Shaping a nanobody against the RNF31 C-terminal domain-containing protein

The nanobody covers a largely helical surface of the RNF31 C-terminal domain-containing protein, where charged and nonpolar side chains lie beside stretches of loop.

Target sequence: MAVLWPPAACPSCRFQYALTKGGCLLFSCSQCRYQFCSGCNNPYHKTVCKAAQCICPGLHAHHPRDCLFYLRDWEPPRLQALLQRSGVDFNTDPSDGSQSEACCVMEQKDDKVESPCGLRTQPGQAGLCEKHYKEYLVSLINAHSLDPAPLYEASEVIRACERYLVDTQRGGDEDEDVFLARLLKKLMEVPLGEKVPRNK

Starting nanobody: QVQLVESGGGLVQAGGSLRLSCAASGFTGSIPMMAWYRQAPGKQRELVAAIYGAVYKHYADFVKGRFTISRGNAKNTVYLQMNSLSVEDTAVYYCATQSFAGGSHVETYWGQGTQVTVSS

Backbone model:
């Protein structure tokens, strides 16, 4: 199977991996034991950290809006629409022409065991299961620095603005479409790599 | 089965207005992008307008503020409000969306089209 992702590298020691992450996004480097989000490479913190307004007392990371942490809830058509809007090509067929029924992507599981995914592949998803096809599409979104905000539903615009502490007050006579467009514009002014505060 | 149904086309005098509607069915959730294309006789099909998510809109340059794409209250429904129509806007107008199903690439699903004719 041709490689759909570039190898991942530990943000701390730069050791390269060919694995993805199964289960939660907490990836542990086998070489230096640094812990980070496999979606955005931001560090995991064990307690309240120095990020602005962080109040989280347990293990956490601060994910930007383009992280797999948020985008894993999207269905493939929405991820594809974001890529298509920006002219970024993506595969729908297996690159080697294979027709395997089981997803062969190697994963670091939550217990640190390395094993193949094994989930059923889906038609039109490049020979991957849906989970790994989403991860493939998100990897393209991240590699091209694409902002997901244009694809947000109305409630997602509001929630994302709240996460970034953008004022979400609606004017008394303000039309809903005008209100949402104003919020979306403000949200897109937040730098794409800006980590979400954990003040809630 | 995915199905797109356009309506609202017809004959209108130059300077007039029309509102096109498109309803999409056969999807299990919200469609992330819907668009209007048009094709005049002997010309290639061209994008007119697209809407992404709730409110993000894109228009072709020839629209010049005359048309507005919007989502309807009904699920997976879009409109194209066309104002200040000119003879050059005469075409078959198609509603479109994209699907990841269908072999080696993302496919565009098309409606059957609705004719817009602008008389001078």
């Amino acid at each position: 199977m041709a490689v759909l992702w570039p190898p991942a590298a530990c943000p701390s020691c730069r050791f390269q991996y060919a694995l993805t992450k199964g289960g939660c996004l907490l990836f542990s480097c086998s070489q230096c034991r640094y812990q980070f989000c496999s979606g955005c490479n931001n560090p995991y913190h064990k307690t309240v950290c120095k990020a602005a307004q962080c109040i989280c007392p347990g293990l956490h990371a601060h994910h930007p809006r383009d992280c797999l942490f948020y985008l894993r809830d999207w269905e493939p058509p929405r991820l594809q629409a974001l890529l298509q809007r920006s002219g970024v090509d993506f595969n729908t067929d297996p690159s080697d022409g294979s027709q395997s029924e089981a997803c062969c992507v190697m994963e670091q599981k939550d217990d640190k065991v390395e094993s193949p995914c094994g989930l059923r592949t889906q038609p039109g998803q490049a020979g991957l299961c849906e989970k790994h096809y989403k991860e493939y599409l998100v990897s393209l979104i991240n590699a091209h620095s694409l902002d997901p905000a244009p694809l947000y539903e109305a409630s997602e615009v509001i929630r994302a603005c709240e996460r970034y502490l953008v004022d979400t007050q609606r004017g008394g006579d303000e039309d809903e479409d005008v209100f949402l467009a104003r919020l979306l514009k403000k949200l897109m002014e937040v730098p794409l790599g800006e980590k979400v505060p954990r003040n809630k | 089965q995915v199905q797109l149904v356009e309506s609202g086309g017809g004959l209108v005098q130059a300077g007039g207005s029309l509102r096109l509607s498109c309803a999409a069915s056969g999807f299990t959730g919200s469609i992330p992008m819907m668009a209007w294309y048009r094709q005049a006789p002997g010309k290639q099909r061209e994008l007119v307008a697209a809407i992404y998510g709730a409110v993000y809109k894109h228009y072709a340059d020839f629209v010049k503020g005359r048309f507005t794409i919007s989502r309807g209250n009904a699920k997976n429904t879009v409109y194209l409000q066309m104002n200040s129509l000119s003879v050059e806007d005469t075409a078959v107008y198609y509603c479109a969306t994209q699907s990841f199903a269908g072999g080696s690439h993302v496919e565009t699903y098309w409606g059957q089209g609705t004719q817009v004719t602008v008389s001078s």

Numbering runs sequentially along each chain and follows no antibody scheme. At the start, the binder's CDR1 loop touches target Arg78 and Ala81, CDR2 covers Arg85 and the regions around Tyr152 and Leu184, and CDR3 reaches Pro77, Gln80, Phe90 and Thr92. All structures and effects on binding are computed predictions, not measurements. Each design is made from the best one so far, called the reference.

1. Does the A54V design lose or gain affinity relative to the starting nanobody? It is predicted to lose a great deal. Binder Ala54 in CDR2 lies against target Glu153 and Ala154, and its backbone hydrogen-bonds to that of target Tyr152. The edited nanobody cannot be placed reliably, but a branched valine may be too bulky where two backbones come so close.

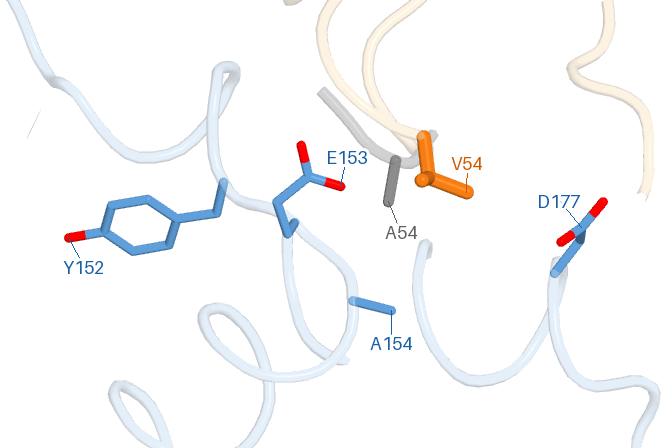
A54V laid onto the earlier pose near target Tyr152, Glu153 and Ala154, with the old side chain gray, the new one orange and target residues blue. Here and below, any dashes link polar atoms that lie close in one sampled model; the text goes by what most predictions agree on, which may be fewer bonds.

2. Would G103S bind the target better or worse than the reference? Neither, as predicted binding is about the same. Binder Gly103 in CDR3 only grazes target Thr92, Asp93 and Gly124, and serine grazes the first two. Binder Val55 loses contact with target Ala181, at no evident cost. The starting nanobody remains the reference.

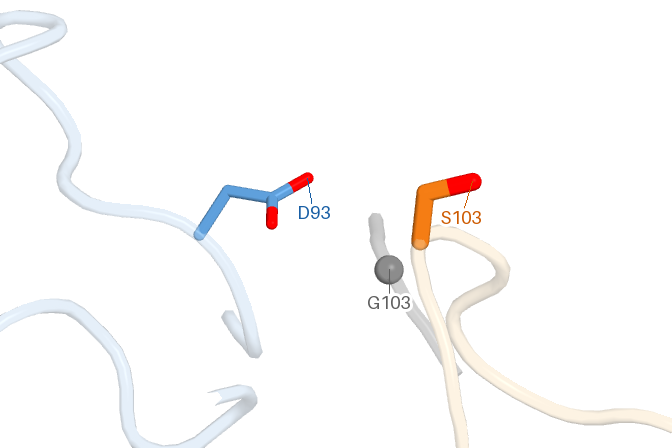
G103S beside target Asp93.

3. Would you expect G53A with F100Y to loosen the binder's hold? Yes, the modelled hold loosens sharply. Binder Gly53 skims target Pro150, Leu151 and Tyr152, while binder Phe100 rests on target Pro77 and Gln80. No dependable pose emerges after the edits. CDR2 may need glycine's small size or flexibility, although the added hydroxyl at position 100 could also be responsible.

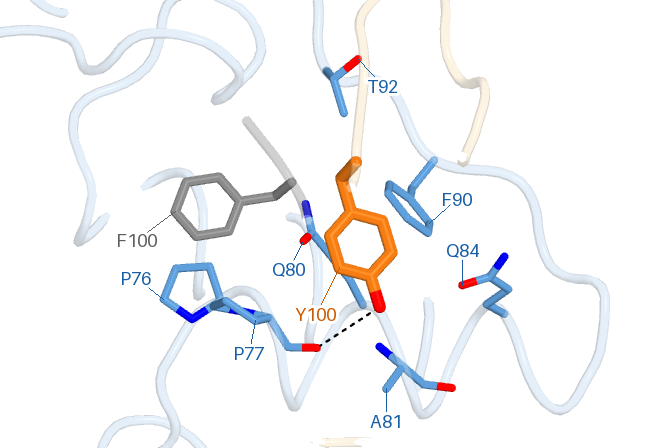
F100Y among target Pro77, Gln80, Ala81 and Gln84.

4. Does P32Y bring a loss or a gain in affinity? It brings a large predicted gain. Binder Pro32 in CDR1 touches target Arg78 and Ala81, and tyrosine extends that contact to Pro77. The pose shifts: binder Gln98 now hydrogen-bonds to target Gln84, and binder Ser104 to target Gln80 and Pro123, while binder Phe100 leaves Gln80. The broad ring probably covers the helix better and helps reseat CDR3. This design becomes the reference.

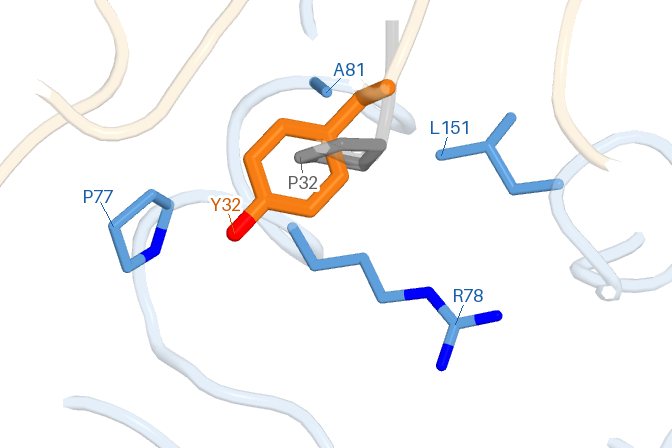
P32Y with target Pro77, Arg78, Ala81 and Leu151.

5. Would G53S with V106I bind better or worse than the reference? Far worse, by prediction, and with no trustworthy pose. In the reference, binder Gly53 brushes the target from Pro150 to Glu153. Binder Val106 sits against target Pro77 and Gln80, with a backbone hydrogen bond to the latter. The parallel with design 3 suggests little room for a side chain at position 53, though neither design isolates it.

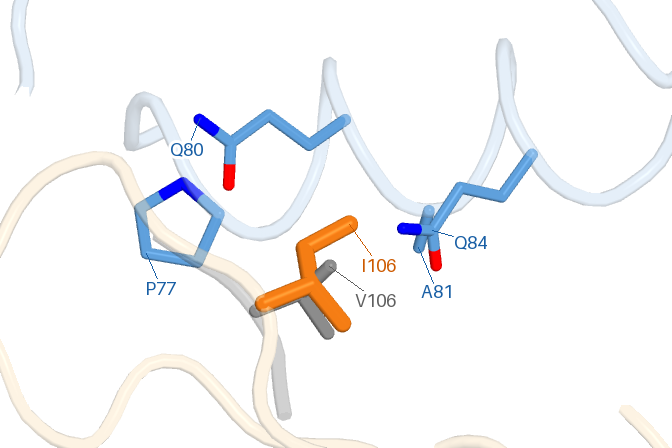
V106I laid onto the earlier pose beside target Pro77, Gln80, Ala81 and Gln84.

6. Should Y32L with V106L loosen the hold on the target? No, the computed hold is about unchanged. Binder Leu32 keeps only target Arg78 among tyrosine's partners. Binder Leu106 gives up the backbone bond to target Gln80 but reaches Ala81. Binder Ser104 also loses its hydrogen bonds, while Phe100 gains contact with target Glu75. New packing may offset the losses, and neither edit is kept.

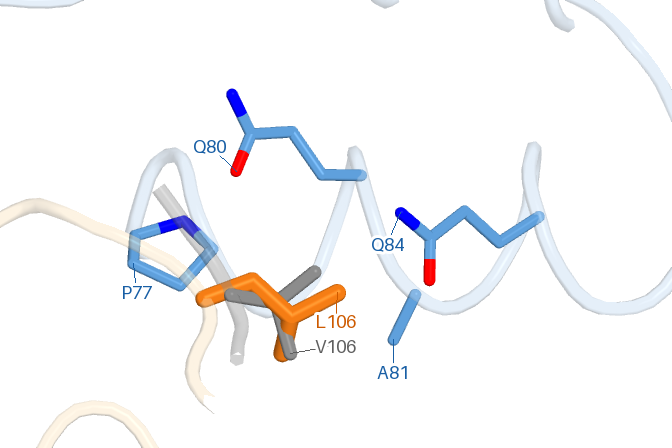
V106L against target Pro77, Gln80, Ala81 and Gln84.

7. Does the design with V55R and H105N lose or gain affinity? It is predicted to lose heavily. Binder Val55 nestles among target Asp177, Leu180, Ala181 and Leu184, whereas binder His105 hardly meets target Pro77 and Gln80. The new contacts cannot be assigned with confidence. A long, charged arginine in a mostly nonpolar patch seems the likelier cause, but the edits are not separated.

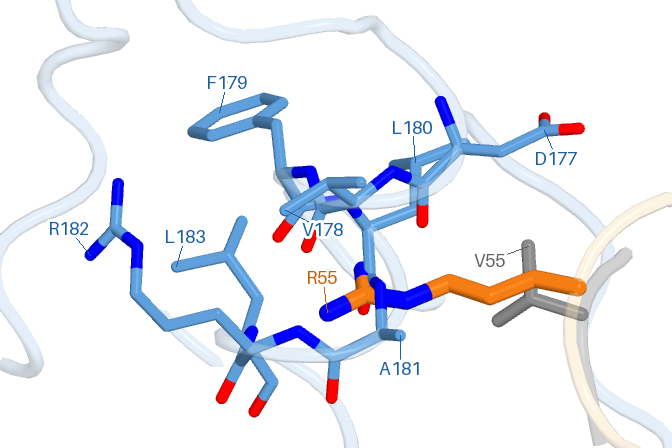
V55R laid onto the earlier pose near target Asp177, Leu180 and Ala181.

8. Would S104R with H105F bind better or worse? The prediction is worse than the reference. Binder Ser104 hydrogen-bonds through its backbone to target Gln80, bonds to the backbone of Pro123 and touches Gln125. Arginine trades all this for packing and a hydrogen bond with target Gln122. Binder Phe105, like the histidine, makes only glancing contact, so the trade at position 104 plausibly explains the decline.

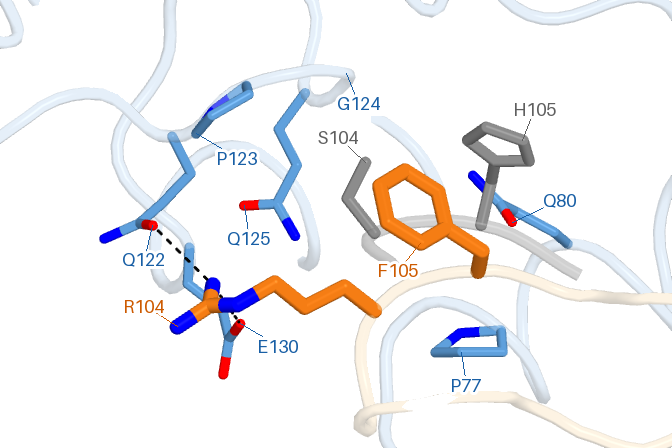
S104R and H105F with target Pro77, Gln80, Gln122, Pro123 and Gln125.

9. Would you expect S104G to loosen the hold? Yes, it is predicted to loosen. Glycine loses the serine's hydrogen bonds and merely brushes the target. Binder Gln98 and Val106 also lose their bonds to target Gln84 and Gln80. Gains elsewhere, including a salt bridge from binder Arg71 to target Glu153, do not compensate. This single edit suggests that serine helps hold CDR3 in place.

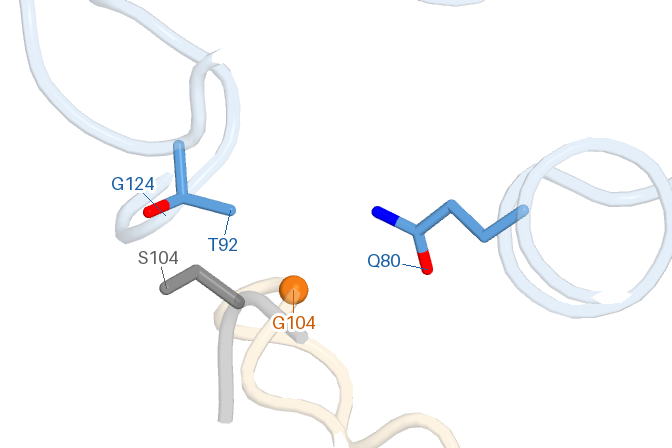
S104G near target Gln80, Thr92 and Gly124, with the old binder laid onto the new pose.

10. Is affinity lost or gained with Y56Q and V106M? Much of the predicted affinity is lost, and the binder finds no convincing placement. Binder Tyr56 ordinarily lies on target Pro150, Leu184 and Met188, a nonpolar surface that glutamine would probably cover poorly. Methionine might also disturb the fit of binder position 106 against target Pro77 and Gln80.

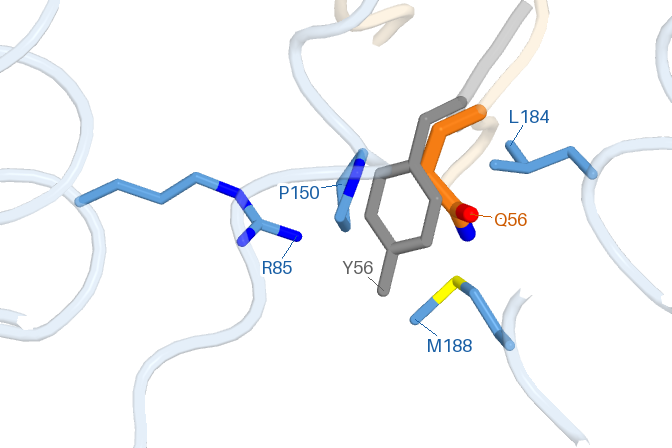
Y56Q with target Arg85, Pro150, Leu184 and Met188.

11. Would F100R with G103S bind better or worse than the reference? Better, as modelled. Binder Arg100 keeps phenylalanine's contact with target Pro77 and adds a salt bridge to Glu75, while binder Gln98 gains contact with target Ala81. Position 103 has no steady partner before or after, and G103S alone is neutral in design 2, so the charge pair is the likely benefit. Both edits enter the reference.

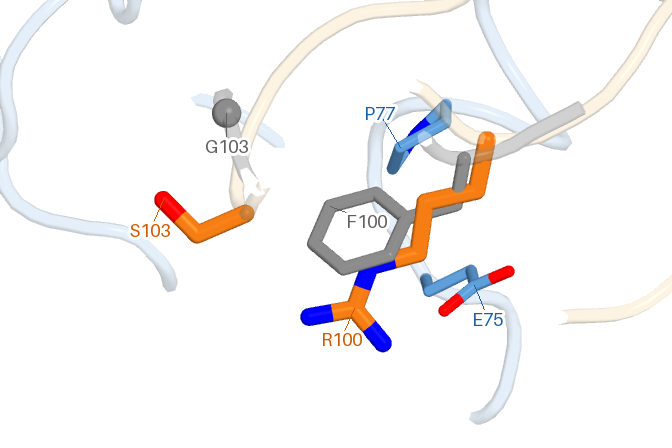
F100R and G103S with target Glu75 and Pro77.

12. Do Y56I and V106I loosen the binder's hold? Yes, the predicted hold is far looser. Binder Ile56 still touches target Pro150 and Leu184, but lacks tyrosine's contact with Met188 and its hydrogen bond to Arg85. Binder Ile106 keeps valine's contacts and adds target Ala81, which binder Gln98 leaves. Together with design 10, this points toward a need for tyrosine's reach and hydroxyl, without isolating it.

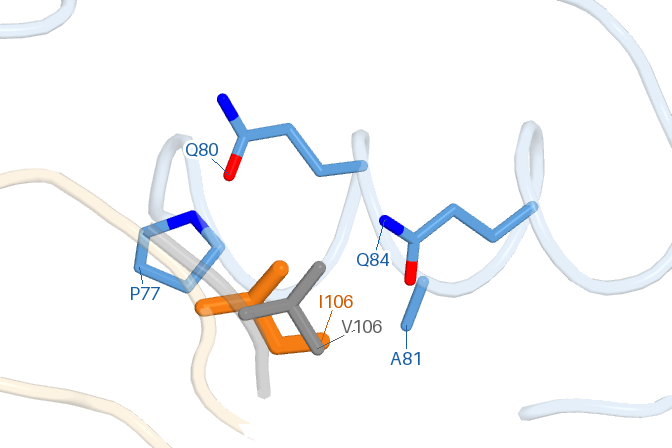
V106I beside target Pro77, Gln80, Ala81 and Gln84.

13. Does the design with H58E and H105Y lose or gain affinity? It gains predicted affinity. Binder His58 has no steady partner, whereas Glu58 forms a salt bridge with target Arg85. Binder Tyr105 exchanges histidine's faint contacts for packing against target Thr92 and Gly124, and binder Ser104 adds a hydrogen bond to target Gln125. Either edit could help by engaging an underused position, and both are carried forward.

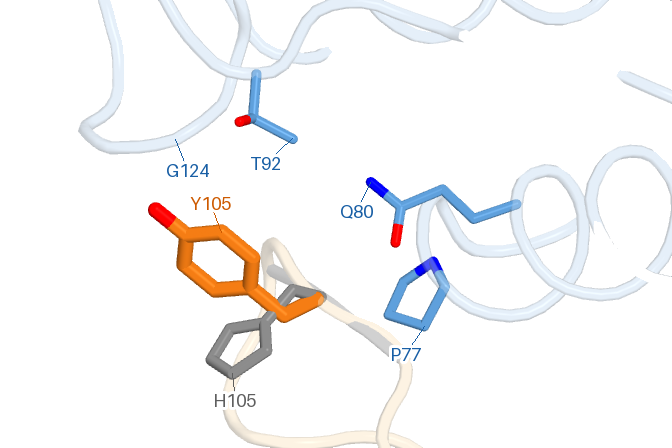
H105Y with target Pro77, Gln80, Thr92 and Gly124.

14. Would G102V with V106H bind better or worse? Predicted binding is far worse. Binder Gly102 grazes target Pro77, and valine finds no lasting contact. Binder His106 stays on target Pro77 and Gln80 but swaps the backbone bond to Gln80 for a bond to Gln84. Binder Ser104 loses its bonds to target Gln80 and Pro123, and binder Tyr32 leaves target Ala81. Either larger residue may distort CDR3.

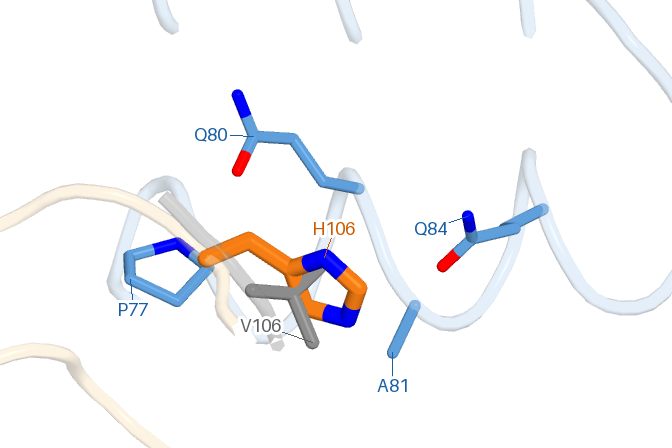
V106H against target Pro77, Gln80, Ala81 and Gln84.

15. Would you expect E58R with R100D to loosen the hold? Yes, the computed hold loosens. Both salt bridges disappear. Binder Arg58 hydrogen-bonds to the backbone of target Arg85 but brings like charges together, and binder Asp100 keeps target Pro77 while losing Glu75. Binder Ser104 also loses its bonds to target Gln80 and Pro123. The mismatched charges probably outweigh a new bond from binder Tyr105 to target Gly124.

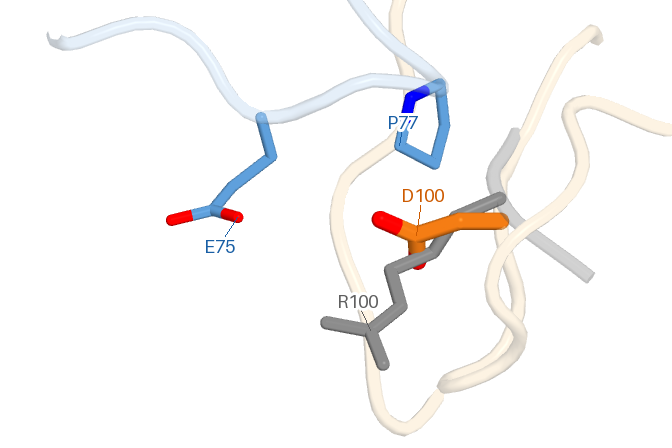
R100D beside target Glu75 and Pro77.

16. Do S103P and V106L bring a loss or a gain in affinity? Neither is predicted. Binder position 103 stays at the fringe, near target Pro76, Pro77 and Gln125. Binder Leu106 keeps the backbone bond to target Gln80 and shifts its packing from Pro77 toward Ala81 and Gln84, while binder Tyr105 leaves target Thr92. The exchange appears even, and the reference stands.

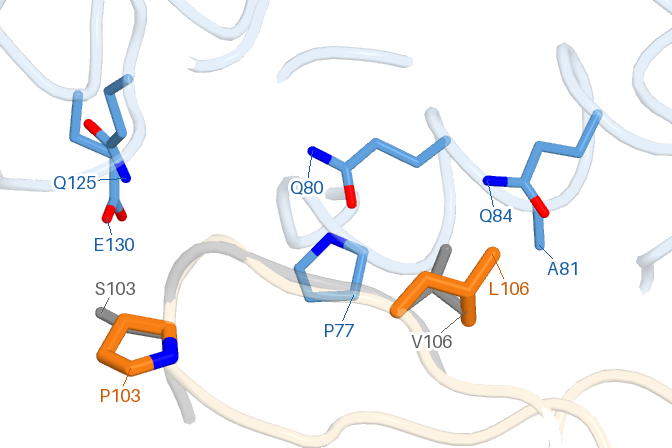
V106L and S103P with target Pro77, Gln80, Ala81, Gln84 and Gln125.

17. Would Y32E with R100Y bind better or worse than the reference? Far worse, according to the prediction. Binder Glu32 gains a salt bridge to target Arg78 but loses tyrosine's contact with Pro77 and its hydrogen bond to Glu75. Binder Tyr100 keeps only target Pro77, and binder Ser104 loses its bonds to target Gln80 and Gln125. The new charge pair apparently cannot make up for releasing Glu75 and unsettling CDR3.

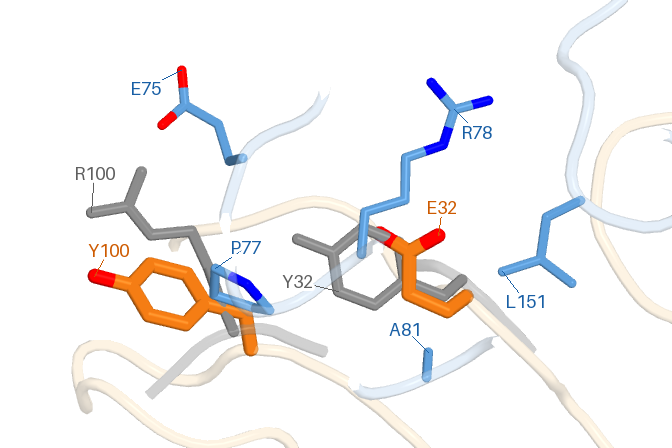
Y32E and R100Y with target Glu75, Pro77, Arg78 and Ala81.

Design 13 is the best overall. It carries P32Y, H58E, F100R, G103S and H105Y, and is predicted to bind far better than the starting nanobody, with a confidently modelled interface.

Final sequence: QVQLVESGGGLVQAGGSLRLSCAASGFTGSIYMMAWYRQAPGKQRELVAAIYGAVYKEYADFVKGRFTISRGNAKNTVYLQMNSLSVEDTAVYYCATQSRAGSSYVETYWGQGTQVTVSS

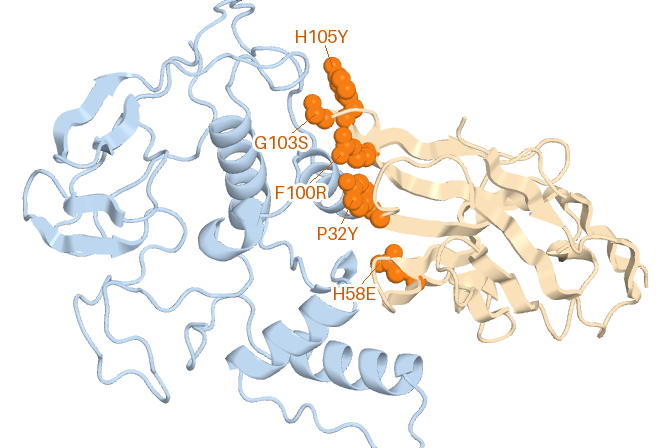
The final complex, with the target pale blue, the binder pale orange and side chains that differ from the start as orange spheres.

In CDR2, the predictions favor small binder residues, Gly53 and Ala54, beside the target backbone around Tyr152. They favor nonpolar Val55 and aromatic Tyr56 on the patch around target Leu184, and acidic Glu58 opposite target Arg85. In CDR1, Tyr32 across target Pro77, Arg78 and Ala81 gives the clearest gain, although leucine is tolerated there alongside V106L.

In CDR3, they favor basic Arg100 opposite target Glu75, Gln98 bonding to target Gln84, small polar Ser104 linking target Gln80 to the Pro123 loop, and Tyr105 against target Thr92 and Gly124. Binder position 106 appears to suit valine or leucine, and position 103 is permissive.

The predictions argue most directly against enlarging binder Ala54 or removing the Ser104 side chain. With less certainty, because the edits come in pairs, they also disfavor side chains at Gly53 or Gly102, a positive charge at 55, replacing Tyr56, an acid at 32, histidine at 106, and charges at 58 and 100 that match those of the facing target residues.